# Fitting a nanobody to a bacterial carrier domain

A site that sets nonpolar side chains among carboxylates poses a double problem: a partner has to cover the greasy surface without stripping water from charges that it cannot compensate. The target here, a bacterial carrier domain-containing protein, presented such a mixture across its helices and loops.

Target sequence: MSDSGAGSTLDGVVEVIVSTLGIADRAASLDAETELFGAMPELDSLAVLDLIASLEDRFEITIDDDFVTGDAFLTIGSLARLVESLTS

Starting nanobody (VHH) sequence: QVQLVESGGGLVQPGGRLRLSCAASGFPSVPLARQWYRQSPGTERELVAAIIINMGLADYGDSVKGRFTISRDNAKTTVYLEMNSLKPEDTATYYCSAIRNRRTYWGRGTQVTVSS

The two are predicted to dock like this:
């Protein structure tokens, strides 16, 4: 994608979500508007812990606990924006 | 420093109920997650319940679903485990934990015994 990294961040976040939640069969249908928290049964408390660790490793960032909120996890897009904001 | 203090354990008859509490202190901000584990002698520690504090997102071990509820107080410093319809197989030492910035902290545990 272009220089902002928003598109490539989104692709990376989708990859992490697919591997963490075990939903490779749905990968093609995932996009920025896909709902997570409150809509995706695979996203339980353990999945959130695993996602955070995997995102930190994939993007070489630190996600402070204070950023882990329902708003941040509302959609794949909102999660990608959080990740993008922490990427230097 | 960081402390996790469990309370509320005890002896209860089958079918009974108990409420465990775990008070956290010494954290600079709300931990990411709080959990309850249990362990009987000779077994591995088993996850009972977990909650992502700022999302209110809870999950439970299969053996306790529908009977146990994890919750938190308004200040998000104390978490609870409401245990209903208790069975002898729920007998264990119950530990609370907190995850803060990828580090896990443990309480000392509280004993729950379900026996007639």
């Amino acid at each position: 994608m272009s220089d902002s990294g928003a598109g490539s961040t989104l692709d990376g976040v989708v990859e992490v979500i697919v591997s963490t939640l075990g939903i490779a069969d749905r990968a093609a249908s995932l996009d920025a508007e896909t709902e997570l928290f409150g809509a995706m049964p695979e996203l339980d408390s353990l999945a959130v812990l695993d996602l955070i660790a995997s995102l930190e490793d994939r993007f070489e960032i630190t996600i402070d606990d204070d950023f882990v909120t329902g708003d941040a996890f509302l959609t794949i897009g909102s999660l990608a924006r959080l990740v993008e904001s922490l990427t230097s | 420093q960081v402390q996790l203090v469990e309370s509320g354990g005890g002896l209860v008859q089958p079918g009974g109920r108990l409420r465990l509490s775990c008070a956290a202190s010494g954290f600079p901000s709300v931990p990411l997650a709080r959990q309850w584990y249990r362990q009987s002698p000779g077994t591995e520690r088993e996850l009972v319940a977990a909650i992502i504090i700022n999302m209110g997102l809870a999950d439970y071990g299969d053996s306790v679903k529908g009977r146990f509820t994890i919750s938190r107080d308004n200040a998000k410093t104390t978490v609870y485990l409401e245990m209903n319809s208790l069975k002898p197989e729920d007998t264990a030492t119950y530990y609370c934990s907190a995850i803060r910035n990828r580090r896990t902290y443990w309480g000392r545990g509280t004993q729950v015994t379900v026996s007639s």

All structures and binding effects were computed predictions, and experiments might show otherwise. Numbering is sequential along each chain and follows no antibody scheme.

In the starting model, the nanobody's Leu32, in CDR1, lay against target Leu49, Ile52, Asp65 and Val68. In CDR2, its own Ile52 met target Ser45, Val48 and Leu49, while Met55 reached a patch that included target Phe37 and Phe73. Arg102, in CDR3, paired with target Glu56 and Asp57. Each nanobody mutant was compared with the reference, meaning the best design up to that point.

## Lysine in place of Ser29, arginine in place of Val30

This CDR1 mutant ranked about level with the reference and was not kept. Ser29 had grazed target Asp66, whereas Lys29 formed a salt bridge with target Asp64. Position 30 stayed marginal. An exposed ion pair may have barely repaid the cost of displacing water.

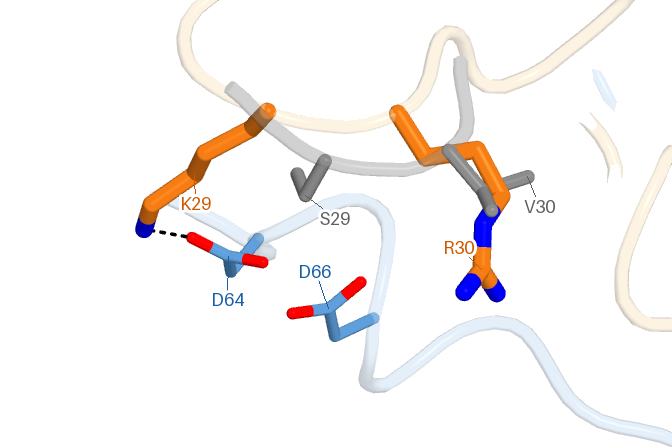
Lysine in place of Ser29 and arginine in place of Val30 are shown with target Asp64 and Asp66, with old side chains gray, new ones orange and target residues blue. Dashes in these pictures mark polar contacts in a single prediction; the text counts only contacts that most of the models share.

## Leucine in place of Ala33, glycine in place of Asn54

Together, these replacements were predicted to boost binding, and the mutant became the reference. In CDR1, Ala33 had rested on target Leu49, yet Leu33 only brushed it and Ser45. In CDR2, Gly54 stayed near target Val68, Thr69 and Gly70 but shed asparagine's faint contacts with Asp65 and Asp66. The contacts offered no clear explanation, and neither replacement could be credited alone.

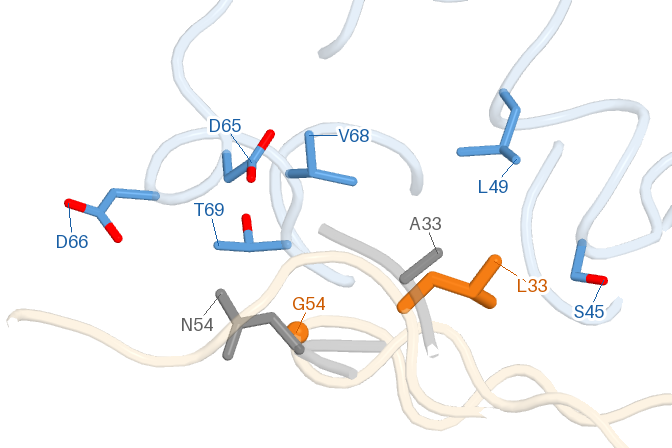
Leucine in place of Ala33 and glycine in place of Asn54 appear with target Ser45, Leu49, Val68 and Thr69.

## Tyrosine in place of Leu57

The Tyr57 mutant ranked worse and was dropped. Tyrosine met target Phe37 and Asp44 as leucine had, but within CDR2, Met55 lost target Val48 and Asp59 lost its packing against target Asp44 and Ser45. The larger ring may have unsettled its neighbours, although Leu33 gained contact with target Leu49.

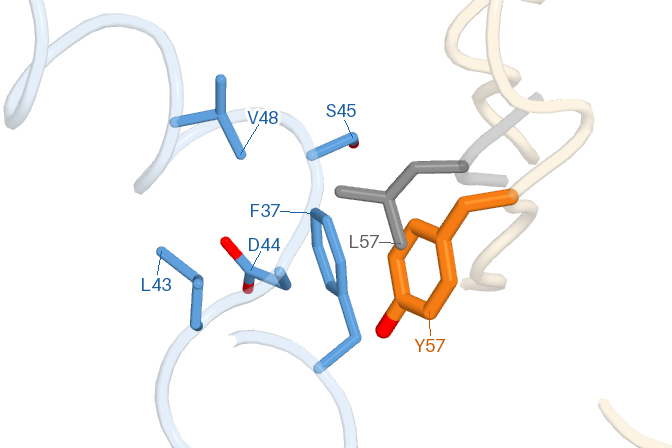
Tyrosine in place of Leu57 is shown with target Phe37, Asp44 and Ser45.

## Proline in place of Ser29, glutamine in place of Gly56

This pair was predicted to diminish binding greatly and was discarded. Position 29 still only grazed target Asp66, and position 56 had no lasting contact before or after. Elsewhere, Leu32, Met55 and Leu57 lost target Ile52, Val68 and Asp44, respectively. Adding proline and removing glycine both restrict the backbone, so either could have distorted a loop.

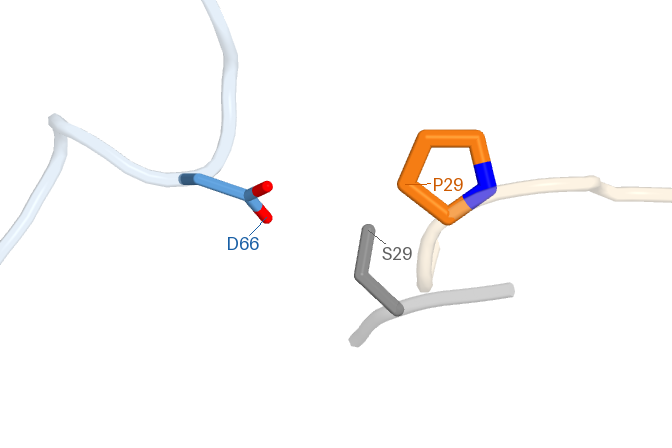
Proline in place of Ser29 appears with target Asp66.

## Serine in place of Ile52

With serine at this CDR2 position, the nanobody ranked far worse. Isoleucine had touched target Ser45 and Val48, but serine reached only Ser45, and Met55 lost target Val68. New contacts elsewhere apparently could not make up for the missing hydrocarbon, and the reference stood.

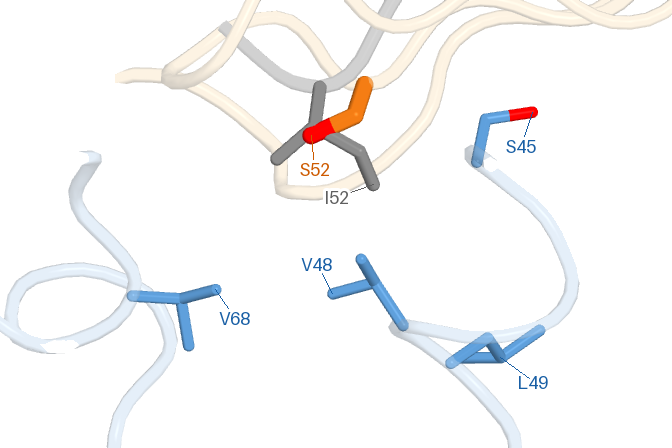
Serine in place of nanobody Ile52 is shown with target Ser45, Val48 and Val68.

## Threonine in place of Ile52

The Thr52 mutant also ranked far worse and was set aside. Threonine branches like isoleucine but is shorter and polar. It too lost target Val48, while Met55 again lost target Val68, suggesting that branching could not substitute for nonpolar reach.

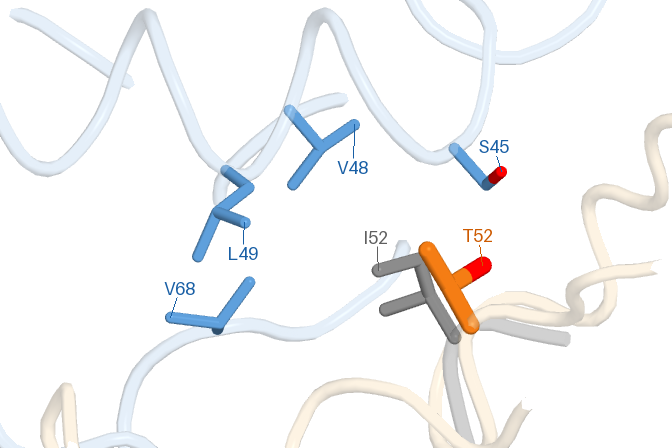
Threonine in place of nanobody Ile52 appears with target Ser45, Val48 and Val68.

## Tyrosine in place of Leu32, threonine in place of Ile52

These replacements were predicted to diminish binding sharply, and neither was kept. Tyr32 gave up leucine's contact with target Ile52, gained Val48 and Leu49, and hydrogen-bonded to the Ser45 backbone. The nanobody's Thr52 still fell short of target Val48. Threonine alone had already been very costly, so the result showed only that tyrosine did not rescue it.

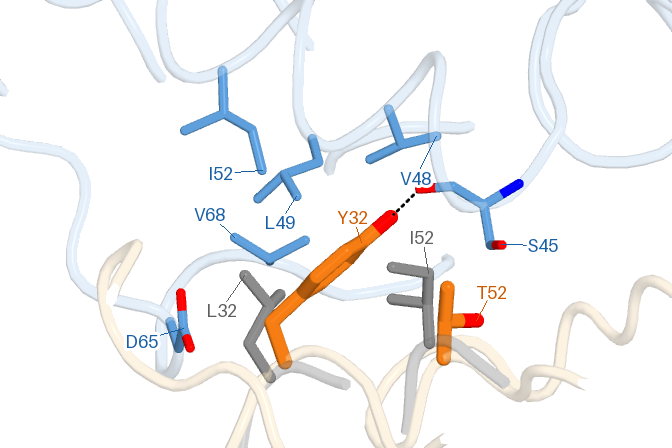
Tyrosine in place of Leu32 and threonine in place of nanobody Ile52 are shown with target Ser45, Val48, Leu49 and Ile52.

## Serine in place of Asp59

The Ser59 mutant ranked worse, so aspartate stayed in CDR2. Despite lying near the like charge of target Asp44, Asp59 had fitted against it and hydrogen-bonded to both the backbone and side chain of target Ser45. Serine still bonded to Ser45 and touched target Leu46, but lost the original packing and the bond to the target backbone. That fit seemingly outweighed any repulsion.

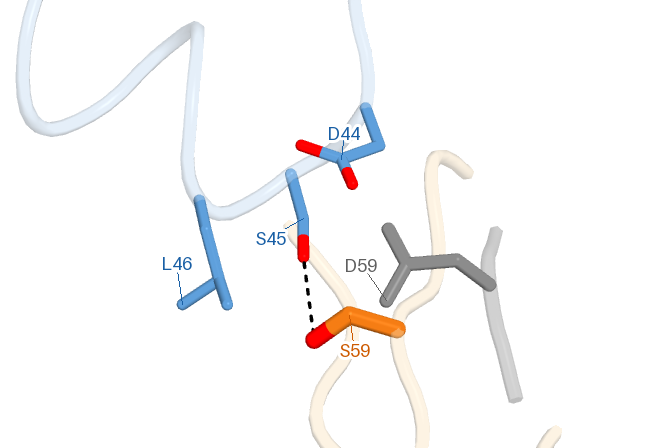
Serine in place of Asp59 appears with target Asp44, Ser45 and Leu46.

## Isoleucine in place of Gly54, arginine in place of Asn101

This combination was predicted to diminish binding and was not adopted. Both old residues had made only light contact. Ile54 now pressed on target Asp66 and Thr69, and Arg101 formed a salt bridge with target Asp64. However, Met55 lost target Val48 and Phe73, and Leu57 lost target Asp44, suggesting that CDR2 had been displaced.

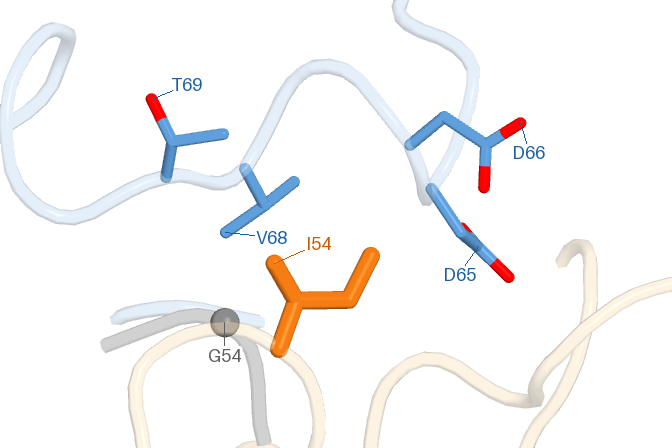
Isoleucine in place of Gly54 is shown with target Asp66 and Thr69.

## Arginine in place of Asn101

Alone, Arg101 ranked better and entered the reference. Where asparagine had skimmed target Asp65, this CDR3 arginine paired with target Asp64 and bonded to Asp65 through its own backbone. Charge complementarity probably explained the gain. By comparison, isoleucine at position 54 appeared to have been the liability in the preceding mutant.

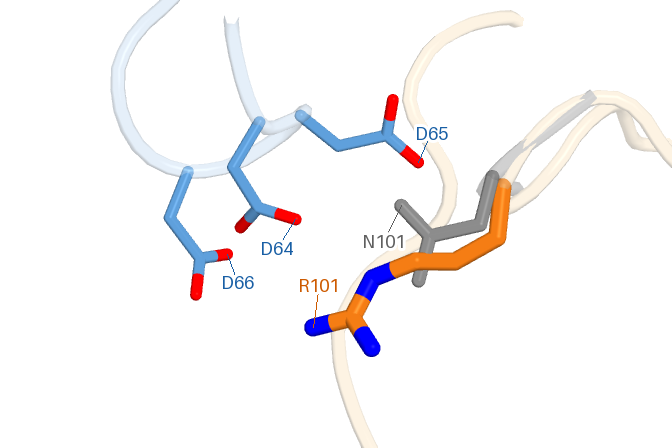
Arginine in place of Asn101 appears with target Asp64, Asp65 and Asp66.

## Tyrosine in place of Ile99

Tyrosine at this CDR3 position was predicted to boost binding and was carried forward. Ile99 had scarcely reached target Asp65, whereas Tyr99 settled against target Leu49. The ring plausibly covered more of the nonpolar helix surface.

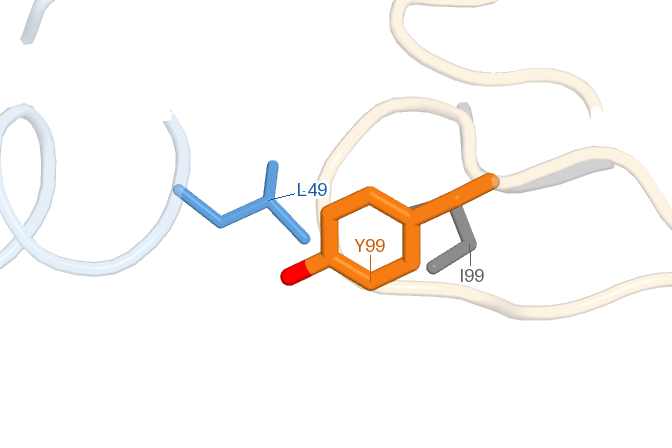
Tyrosine in place of Ile99 is shown with target Leu49.

## Glutamine in place of Met55, lysine in place of Arg101

This mutant ranked far worse and was discarded. Met55 had contacted target Phe37, Val48, Val68, Thr69, Gly70 and Phe73. Glutamine packed only against Phe37 and hydrogen-bonded to the Val68 backbone, while the nanobody's Gly54 lost a backbone bond to target Gly70. Because Lys101 preserved arginine's interactions, putting a polar amide in the greasy patch was the likelier cause, though it was not tested alone.

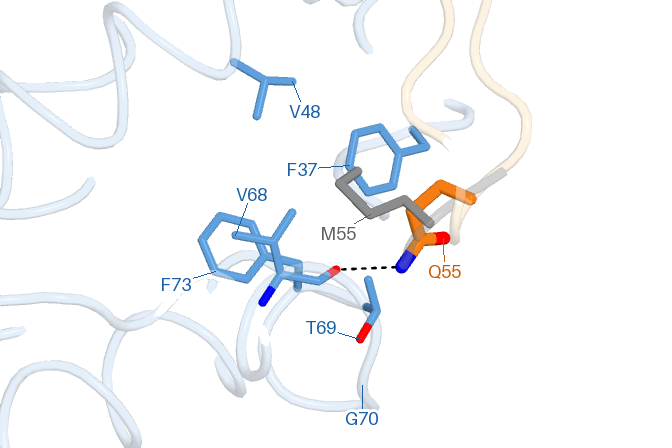
Glutamine in place of Met55 appears with target Phe37, Val48, Val68 and Phe73.

## Arginine in place of Leu32, histidine in place of Leu57

Replacing both leucines was predicted to diminish binding severely, and the reference stood. Leu32 had covered target Leu49, Ile52, Asp65 and Val68, and Leu57 had met target Phe37 and Asp44. The mutant could not be placed reliably on the target, so lost nonpolar packing remained only a plausible explanation.

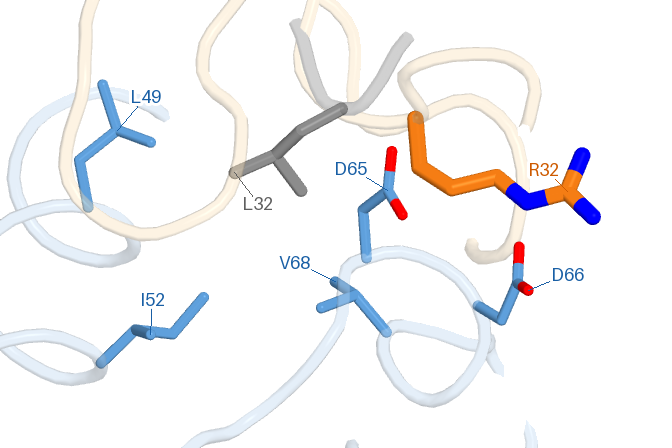
Arginine in place of Leu32 is shown with target Leu49, Ile52, Asp65 and Val68.

## Serine in place of Thr104

Ser104 left the ranking essentially unchanged and was not retained. Neither side chain at this CDR3 position made lasting contact with the target, so the lost methyl group presumably mattered little.

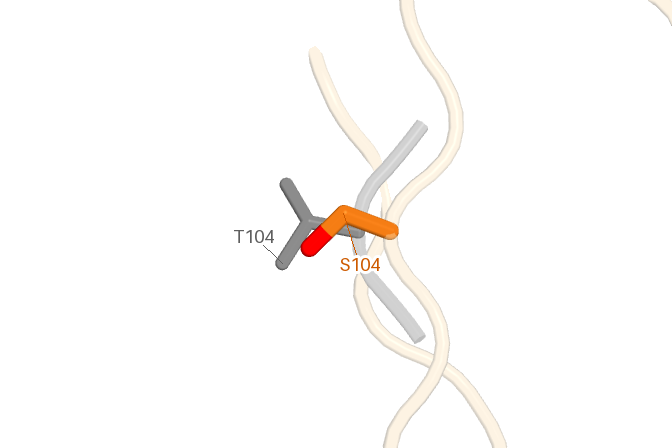
Serine in place of Thr104 appears with no target residue close enough to draw.

## Serine in place of Val30

The Ser30 mutant ranked about the same as the reference, which was kept. Serine, like valine, only brushed target Asp65 and Asp66, consistent with a tolerant position at the rim.

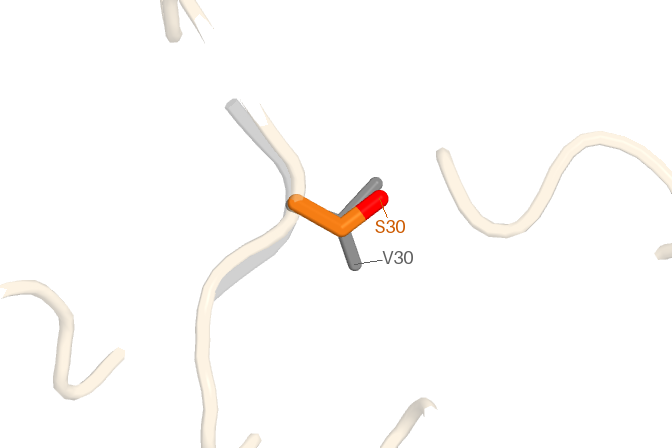
Serine in place of Val30 is shown with no target residue within drawing range.

## Valine in place of Ala58

Val58 made no appreciable difference to predicted binding and was not adopted. Neither residue engaged the target steadily, and a new contact between neighbouring Leu57 and target Ser45 brought no evident benefit.

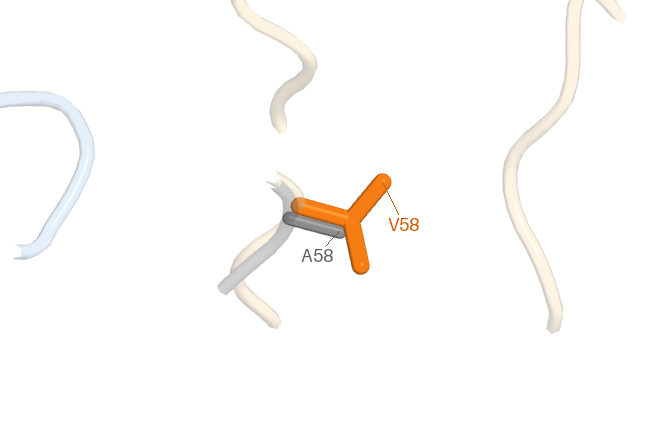
Valine in place of Ala58 appears without any target residue near enough to draw.

## Proline in place of Ile52, lysine in place of Asp59

This CDR2 mutant ranked far worse and was dropped. It removed both the isoleucine that met target Val48 and the aspartate that bonded to target Ser45. No dependable model of the complex emerged, so the new contacts were unknown and the loss could not be apportioned.

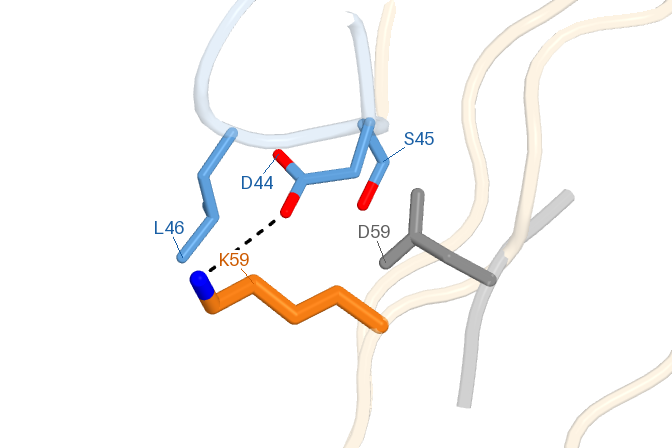
Lysine in place of Asp59 is shown with target Asp44, Ser45 and Leu46.

## Threonine in place of Pro28

The Thr28 mutant ranked on a par with the reference and was not kept. This CDR1 position had no persistent target contact with either residue, which probably explained its tolerance.

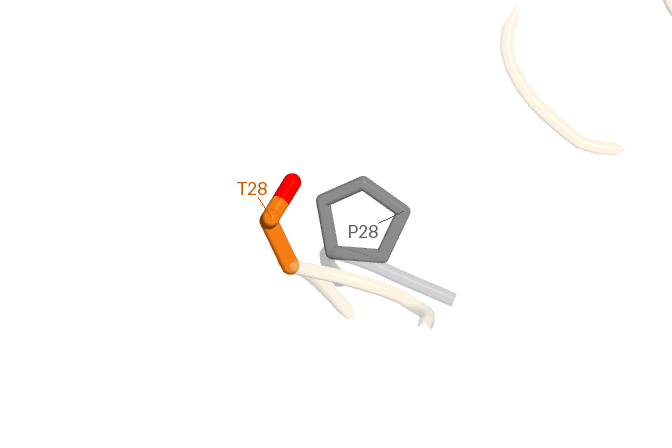
Threonine in place of Pro28 appears with no target residue close enough to include.

## The final design and the site's preferences

The best design carried leucine in place of Ala33, glycine in place of Asn54, tyrosine in place of Ile99 and arginine in place of Asn101. It ranked far better than the start, and its interface was predicted with confidence.

Final sequence: QVQLVESGGGLVQPGGRLRLSCAASGFPSVPLLRQWYRQSPGTERELVAAIIIGMGLADYGDSVKGRFTISRDNAKTTVYLEMNSLKPEDTATYYCSAYRRRRTYWGRGTQVTVSS

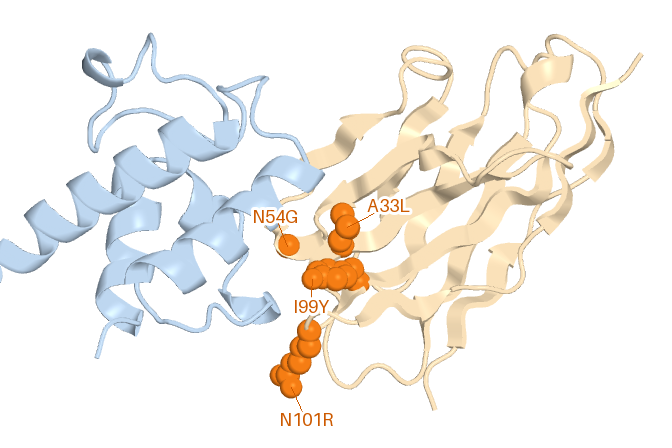
The final complex is shown with the target pale blue, the nanobody pale orange and side chains that differ from the start as orange spheres.

The predictions favored a nonpolar centre: nanobody Ile52 against target Val48, Met55 in the patch around target Phe37, Val68 and Phe73, and Tyr99 on target Leu49, flanked by Leu32 and Leu57. Around it they favored well-placed polar groups, with Asp59 bonded to target Ser45 and Arg101 paired with target Asp64. Arg102 also paired with target Glu56, but was never varied. Position 54 did best as glycine, whose backbone bonded to that of target Gly70.

The same predictions argued against small polar residues at nanobody position 52, isoleucine at 54, tyrosine at 57, serine at 59 and, less certainly, a polar side chain at 55 or new backbone constraints at 29 or 56. Other peripheral replacements achieved little, and added contacts tended to help only when CDR2 kept its packing.